# Nanobody side chains at a helical face of ribosomal protein bS20

An aspartate sits among the mostly nonpolar side chains of one helical patch on small ribosomal subunit protein bS20, the target of the nanobody designs compared here. Each outcome below rests on a computed assessment of a computed structure, and no affinity was measured.

Target sequence: MAHHKSAIKRIKQNEKRNARNRHQKSTLKTYIKRVREAVESKDKEAAVAALQVAIPVIDKTATKGVIHKANASRSVSRLTKLVNTLG

Starting nanobody: QLQLVESGGGLVQAGGSMRLSCAASGTITYNYLGWHRQAPGKQRELVARISDDGTDYDDSVKGRFTISRDNTKNTVYLQMNSLKVEDTAVYYCAAYKYIKFGGGVYLLYYWGQGTQVTVSS

This is the structural model for those sequences.
């Protein structure tokens, strides 16, 4: 039946997108954690480097629609303030 | 990465002059440089900033202090004239990097270690 093939295709597309979103969120969390760990170590150079690497990941996550743009901007603001507590 | 080295501080009599220098070195780019100061028991405050777009001075130093830079040496200077006892502070060089994100601008700061300026009466 033609209607079953269309529904199956939609389910497969949703599953692929959901898996991609979970991976992107996991990647984002990893990069944010690296910034926080570098700040905890009181290593300004490492914290700045981690922030510079995290920013394109945050941007990509928002561009893909995995997180809202406002949440992405808030994350960059918070991480920048955190790095600025060093030195 | 980015290092800021201040020099030129010391003891000077009121009414005198002094020039501070700050050499920026390293691989990290910055958008502008500036000077802040911190008097004993007080918070660090802006003195002067310089960028491609111009200069900005705290009202307390306008007409007495001049900020300038030499882009070929990545060095910023603070010429301090008509010094007053209340100018006594540790002077910190600062570099500022814009982080542009989501239509907003955020500032990342880099600080030098500071140089003492003492103005005696």
């Amino acid at each position: 039946m033609a209607h079953h093939k269309s529904a199956i295709k939609r389910i497969k597309q949703n599953e692929k997108r959901n898996a991609r979103n979970r991976h992107q969120k996991s990647t984002l969390k990893t990069y944010i954690k690296r910034v926080r760990e570098a700040v905890e170590s009181k290593d300004k150079e490492a914290a700045v480097a981690a922030l510079q690497v995290a920013i394109p990941v945050i941007d990509k996550t928002a561009t893909k629609g995995v997180i809202h743009k406002a949440n992405a901007s808030r994350s960059v603001s918070r991480l920048t303030k955190l790095v600025n507590t060093l030195g | 990465q980015l290092q800021l080295v201040e020099s030129g501080g010391g003891l000077v009599q009121a009414g005198g002059s002094m020039r501070l220098s700050c050499a920026a070195s390293g691989t990290i780019t910055y958008n502008y440089l500036g000077w802040h100061r911190q008097a004993p028991g007080k918070q660090r405050e802006l003195v002067a900033r310089i960028s491609d777009d111009g200069t900005d001075y705290d009202d307390s130093v306008k007409g007495r202090f001049t900020i300038s830079r030499d882009n070929t040496k990545n060095t910023v200077y603070l010429q301090m004239n008509s010094l007053k006892v209340e100018d006594t502070a540790v002077y910190y060089c600062a570099a500022y990097k814009y982080i542009k994100f989501g239509g907003g601008v955020y500032l990342l700061y880099y600080w030098g270690q500071g140089t003492q300026v003492t103005v005696s009466s």

Residues are numbered sequentially along each chain, without an antibody numbering scheme. In the starting model, the binder's third complementarity-determining region (CDR3) supplied most of the interface. Its Phe101 lay against the target's Ile55, Ile58, Asp59, Ala72, Ser73 and Val76, while binder residues 106 to 110 ran along the adjoining helical surface. All swaps were in CDR3, and each mutant was made from, and compared with, the best design so far.

## The helical face from Ile55 to Val83

Leucine in place of Phe101 was predicted to diminish binding sharply. The phenyl ring had reached from the target's Ile55 across to Val76, whereas the mutant had no reliable pose. Leucine is also hydrophobic, but its smaller, branched shape may have covered the patch poorly.

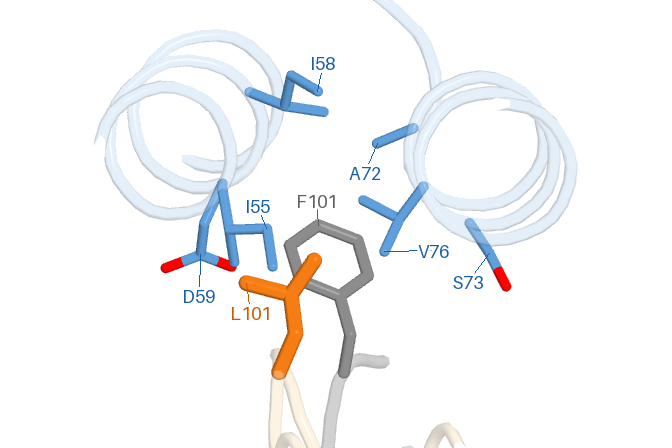
Leucine (orange) in place of Phe101 (gray), with target residues Ile55, Ile58, Asp59, Ala72, Ser73 and Val76 (blue). Only one of the repeated predictions is pictured each time, with dashes for its possible hydrogen bonds; only those that persist from model to model count as bonds in the text.

With serine in place of Tyr106, predicted binding diminished. The tyrosine had rested on the target's Val76 and Ser77. The mutant could not be placed with confidence, but serine presumably offered too little surface to replace the ring.

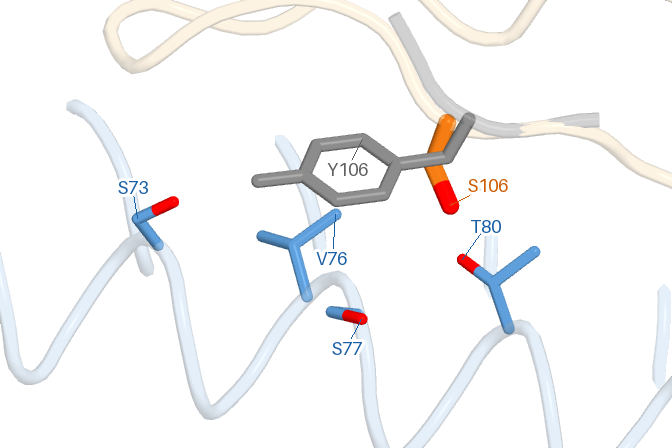
Serine in place of Tyr106, near the target's Ser73, Val76, Ser77 and Thr80.

Phenylalanine in place of both Tyr106 and Leu108 was also predicted to diminish binding. One swap removed a hydroxyl, and the other enlarged a side chain that had nestled against the target's Val48 and Val83. The new geometry was uncertain, and the loss could not be assigned to either swap.

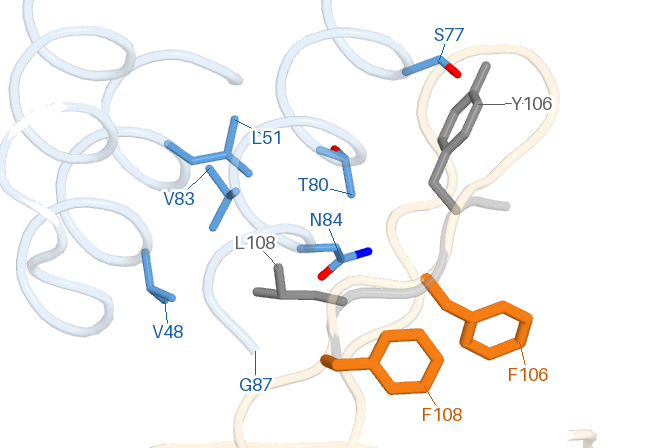
Phenylalanine in place of Tyr106 and Leu108, with target residues including Val48, Leu51, Ser77, Thr80 and Val83.

## The surface around Asp59 and Ser73

Aspartate in place of Gly102 diminished predicted binding. The glycine had only grazed the target's Ser73, and no dependable pose emerged for the mutant. A carboxylate here may have been repelled by the target's nearby Asp59.

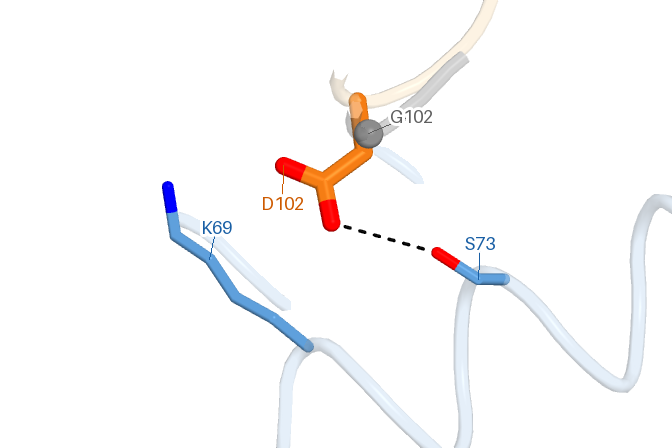
Aspartate in place of Gly102, beside the target's Lys69 and Ser73.

Tryptophan in place of Phe101 was predicted to diminish binding greatly. The model gave no trustworthy arrangement to compare with the phenyl ring's packing between the target's Ile55 and Val76. The larger indole may have been a poor match for that space.

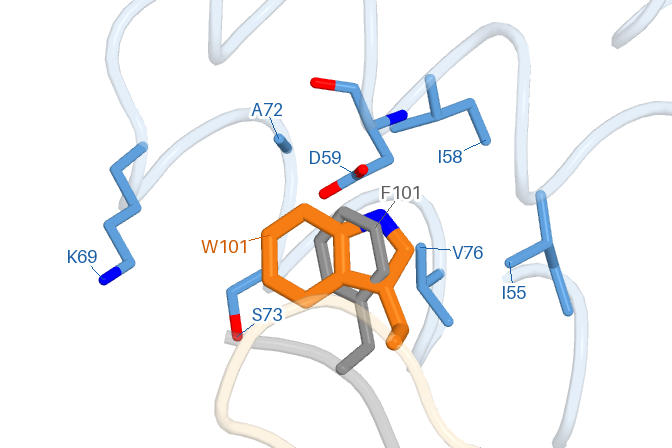
Tryptophan in place of Phe101, with target residues including Ile55, Ile58, Asp59, Lys69 and Val76.

Arginine in place of Gly102 was predicted to boost binding, and this mutant became the best design so far. Where glycine had made hardly any contact, arginine formed a salt bridge with the target's Asp59 and hydrogen bonds to that residue's backbone and to Thr63. Its long, positively charged side chain apparently suited this polar edge, consistent with the opposite outcome for aspartate.

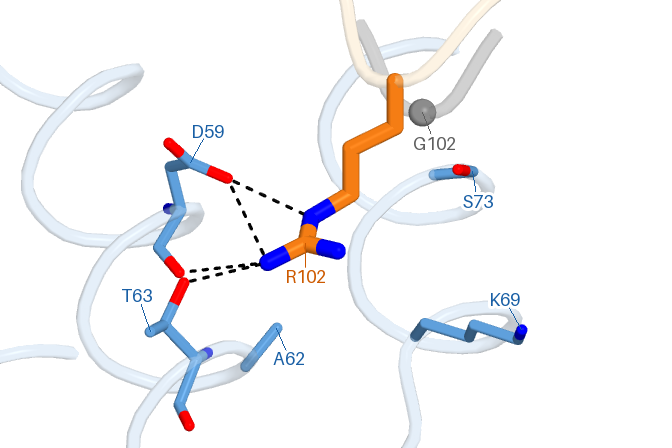
Arginine in place of Gly102, with the target's Asp59, Ala62, Thr63, Lys69 and Ser73.

## The Ile55 patch and neighbouring Gln52

With Arg102 carried forward, methionine in place of Phe101 strongly diminished predicted binding. The mutant's position on the target was unresolved. A flexible thioether was probably a poor substitute for a rigid, flat ring against the target's Ile55, Ala72 and Val76.

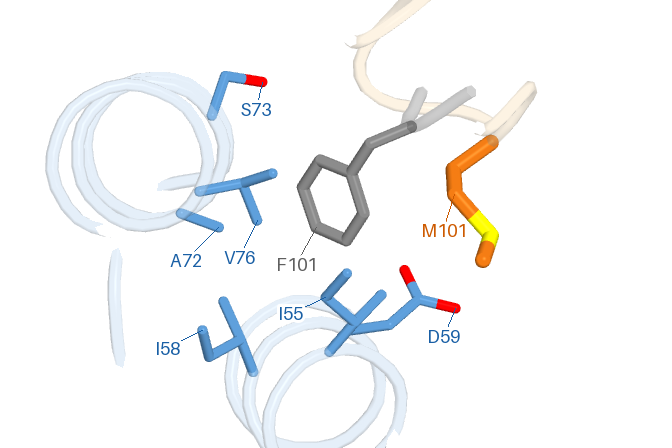
Methionine in place of Phe101, laid onto the earlier design's pose near the target's Ile55, Ile58, Ala72 and Val76.

Threonine in place of Phe101, together with tyrosine in place of Leu108, was predicted to diminish binding severely. Both original residues had covered nonpolar target surface, around Ile55 and Val48 respectively, and the mutant lacked a credible pose. Other swaps at position 101 suggested that losing the ring could have been enough, but the tyrosine's share remained unknown.

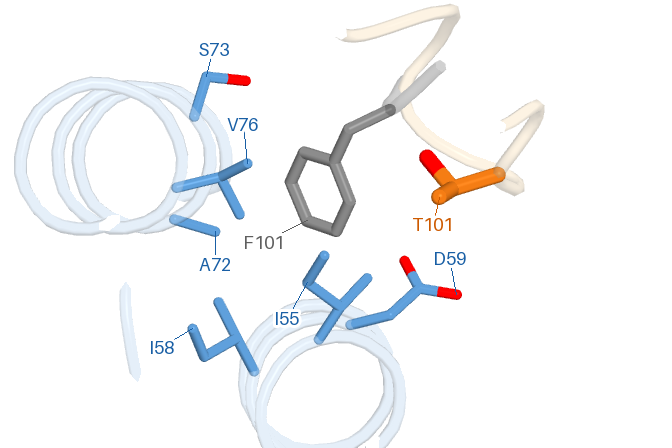
Threonine in place of Phe101, superimposed on the earlier design's pose near the target's Ile55, Asp59 and Val76.

Arginine in place of both Lys97 and Lys100 left predicted binding essentially unchanged, and the pair was not kept. Before and after, binder residue 97 only brushed the target's Gln52, and residue 100 had no consistent partner. Both swaps preserved charge at the margin of the interface, which may explain their lack of effect.

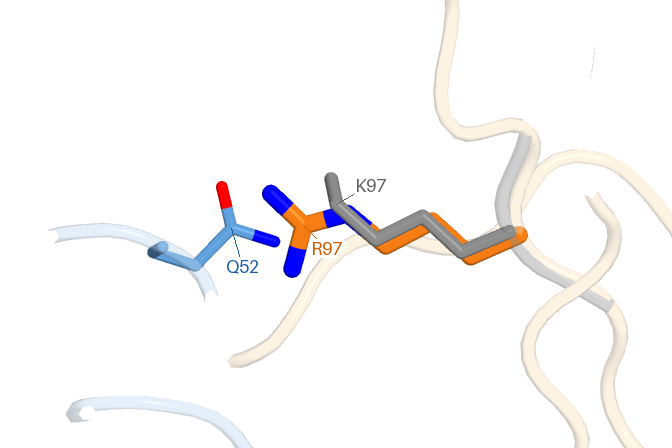
Arginine in place of Lys97, beside the target's Gln52.

Tyrosine in place of Phe101 was predicted to diminish binding by a wide margin. The ring retained most of its packing and gained a hydrogen bond to the target's Asp59, but lost contact with Ile58. The binder's Arg102 meanwhile lost its hydrogen bond to the Asp59 backbone and came to lie against the target's Lys69. The added hydroxyl seemed to unsettle an arrangement worth more than the bond it supplied.

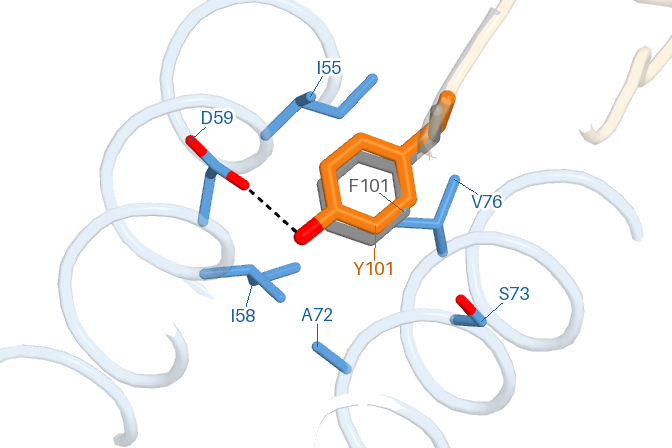
Tyrosine in place of Phe101, with the target's Ile55, Ile58, Asp59, Ala72, Ser73 and Val76.

## The stretch from Val76 to Asn84

Threonine in place of Leu107 boosted predicted binding and joined Arg102 in the best design so far. Either residue hydrogen-bonded to the target's Asn84 through its own backbone, so the direct contacts did not explain the gain. The β-branched threonine may have favored an extended backbone in this part of the loop.

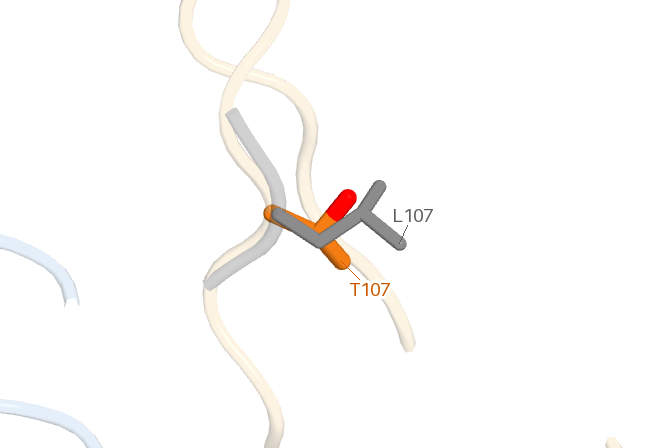
Threonine in place of Leu107, with no target residue close enough to be drawn.

With leucine in place of Tyr106, binding was predicted to diminish steeply. In the best design so far, the tyrosine covered the target's Val76, Ser77 and Thr80, whereas the mutant could not be positioned reliably. Together with the serine result, this suggested that neither a hydroxyl nor aliphatic bulk alone could replace the phenolic side chain.

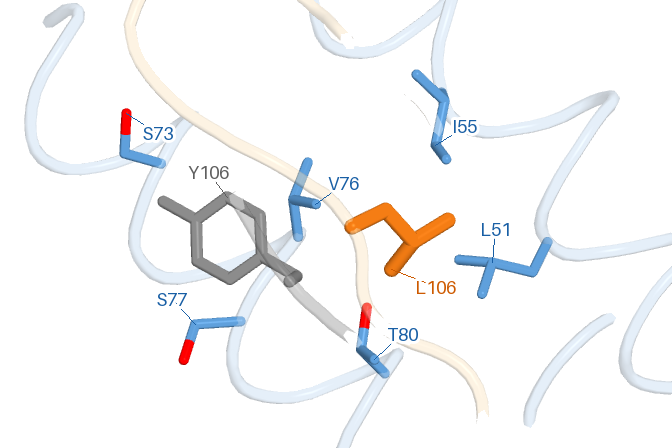
Leucine in place of Tyr106, laid onto the earlier design's pose near the target's Leu51, Val76, Ser77 and Thr80.

## The helix bearing Leu51, Gln52 and Ile55

Tryptophan in place of Phe101, now alongside Arg102 and Thr107, greatly diminished predicted binding. The indole touched the same target residues as the phenyl ring, but neighbouring contacts changed. The binder's Arg102 leaned against the target's Asp59 and lost its hydrogen bond to that backbone, while the binder's Leu108 lost contact with the target's Leu51 and Thr80. Accommodating the larger ring may have displaced the rest of the loop.

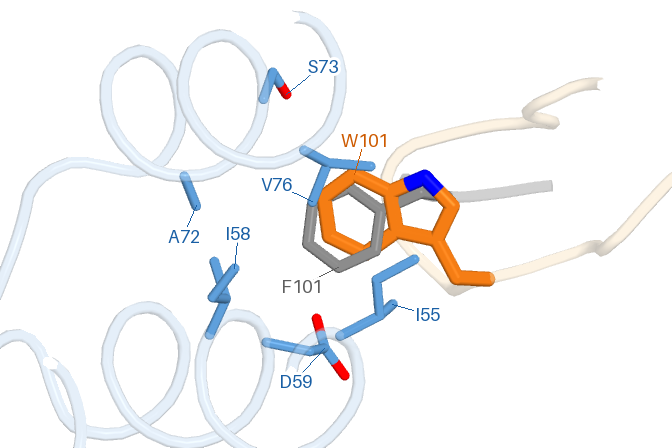
Tryptophan in place of Phe101, with the target's Ile55, Ile58, Asp59, Ala72, Ser73 and Val76.

A mutant combining valine in place of Ile99 with tryptophan in place of Phe101 was predicted to diminish binding. Isoleucine had touched the target's Leu51 and Ile55, whereas valine made no lasting contact. Tryptophan kept the ring's partners, but the binder's Arg102, though resting on the target's Asp59, lost both its salt bridge and its backbone hydrogen bond there. The binder's Tyr106 left the target's Ser77 and reached Leu51 and Ile55. That shift may explain why the loss was milder than with tryptophan alone, although valine was never tested by itself.

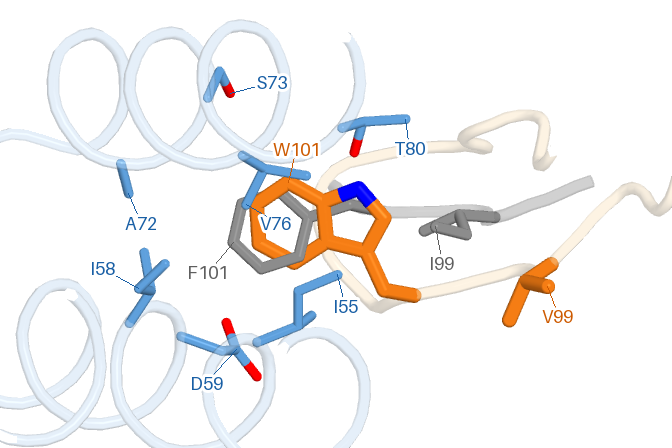
Valine in place of Ile99 and tryptophan in place of Phe101, with target residues including Ile55, Asp59, Val76 and Thr80.

Valine in place of Phe101 was predicted to diminish binding drastically. No well-defined pose was obtained. The short side chain probably could not span the target's Ile55, Ala72 and Val76 as the ring had.

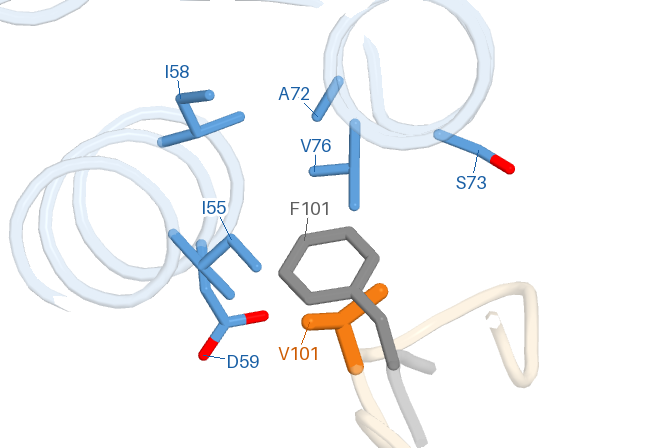
Valine in place of Phe101, overlaid on the earlier design's pose near the target's Ile55, Ile58, Ala72 and Val76.

Glutamate in place of Tyr96, paired with glutamine in place of Lys97, was predicted to boost binding, and both swaps were kept. The contacts offered no explanation, since binder residue 96 still had no steady partner and residue 97 still only skimmed the target's Gln52. The pair made the binder's net charge more negative, which may have suited a target rich in lysine and arginine, but neither swap could be credited separately.

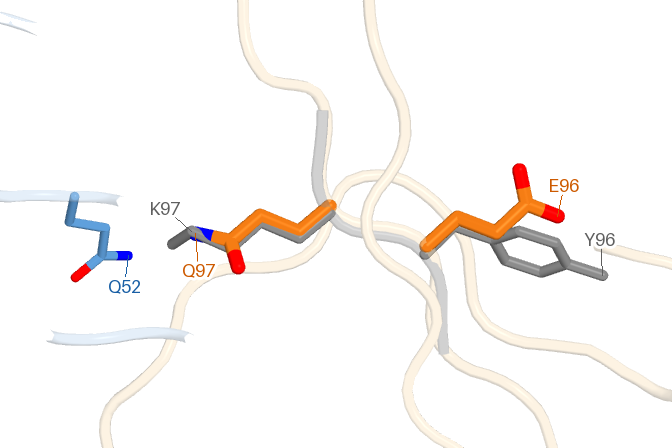
Glutamate in place of Tyr96 and glutamine in place of Lys97, with the target's Gln52.

## The interface as a whole

The best design overall carried Glu96, Gln97, Arg102 and Thr107. Together these swaps were predicted to boost binding far above that of the starting nanobody, and the interface was modelled with confidence.

Final nanobody: QLQLVESGGGLVQAGGSMRLSCAASGTITYNYLGWHRQAPGKQRELVARISDDGTDYDDSVKGRFTISRDNTKNTVYLQMNSLKVEDTAVYYCAAEQYIKFRGGVYTLYYWGQGTQVTVSS

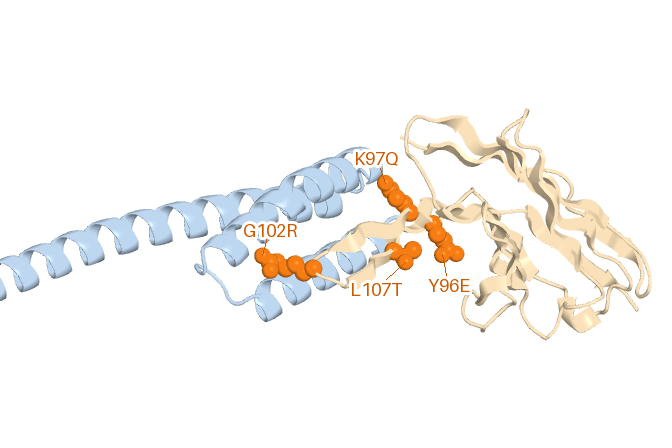
The final complex, with the target in pale blue, the binder in pale orange and side chains that differ from the start as orange spheres.

The predictions favored, above all, phenylalanine at binder position 101, seated on the patch around the target's Ile55, Ile58, Ala72 and Val76. Beside it they favored arginine at 102, reaching the target's Asp59 and Thr63 despite the like charge of nearby Lys69, and tyrosine at 106, over Val76, Ser77 and Thr80. The binder's aliphatic Ile99 and Leu108 completed the nonpolar packing, although neither was varied alone. The backbone of binder residues 107 and 109 bonded to the target's Asn84, with threonine preferred over leucine at 107. At the margin, the Glu96 and Gln97 pair was favored over tyrosine and lysine.

The predictions disfavored an acidic side chain at 102, loss of the ring at 106, and every replacement tried at 101, whether smaller, more flexible, bulkier or hydroxylated.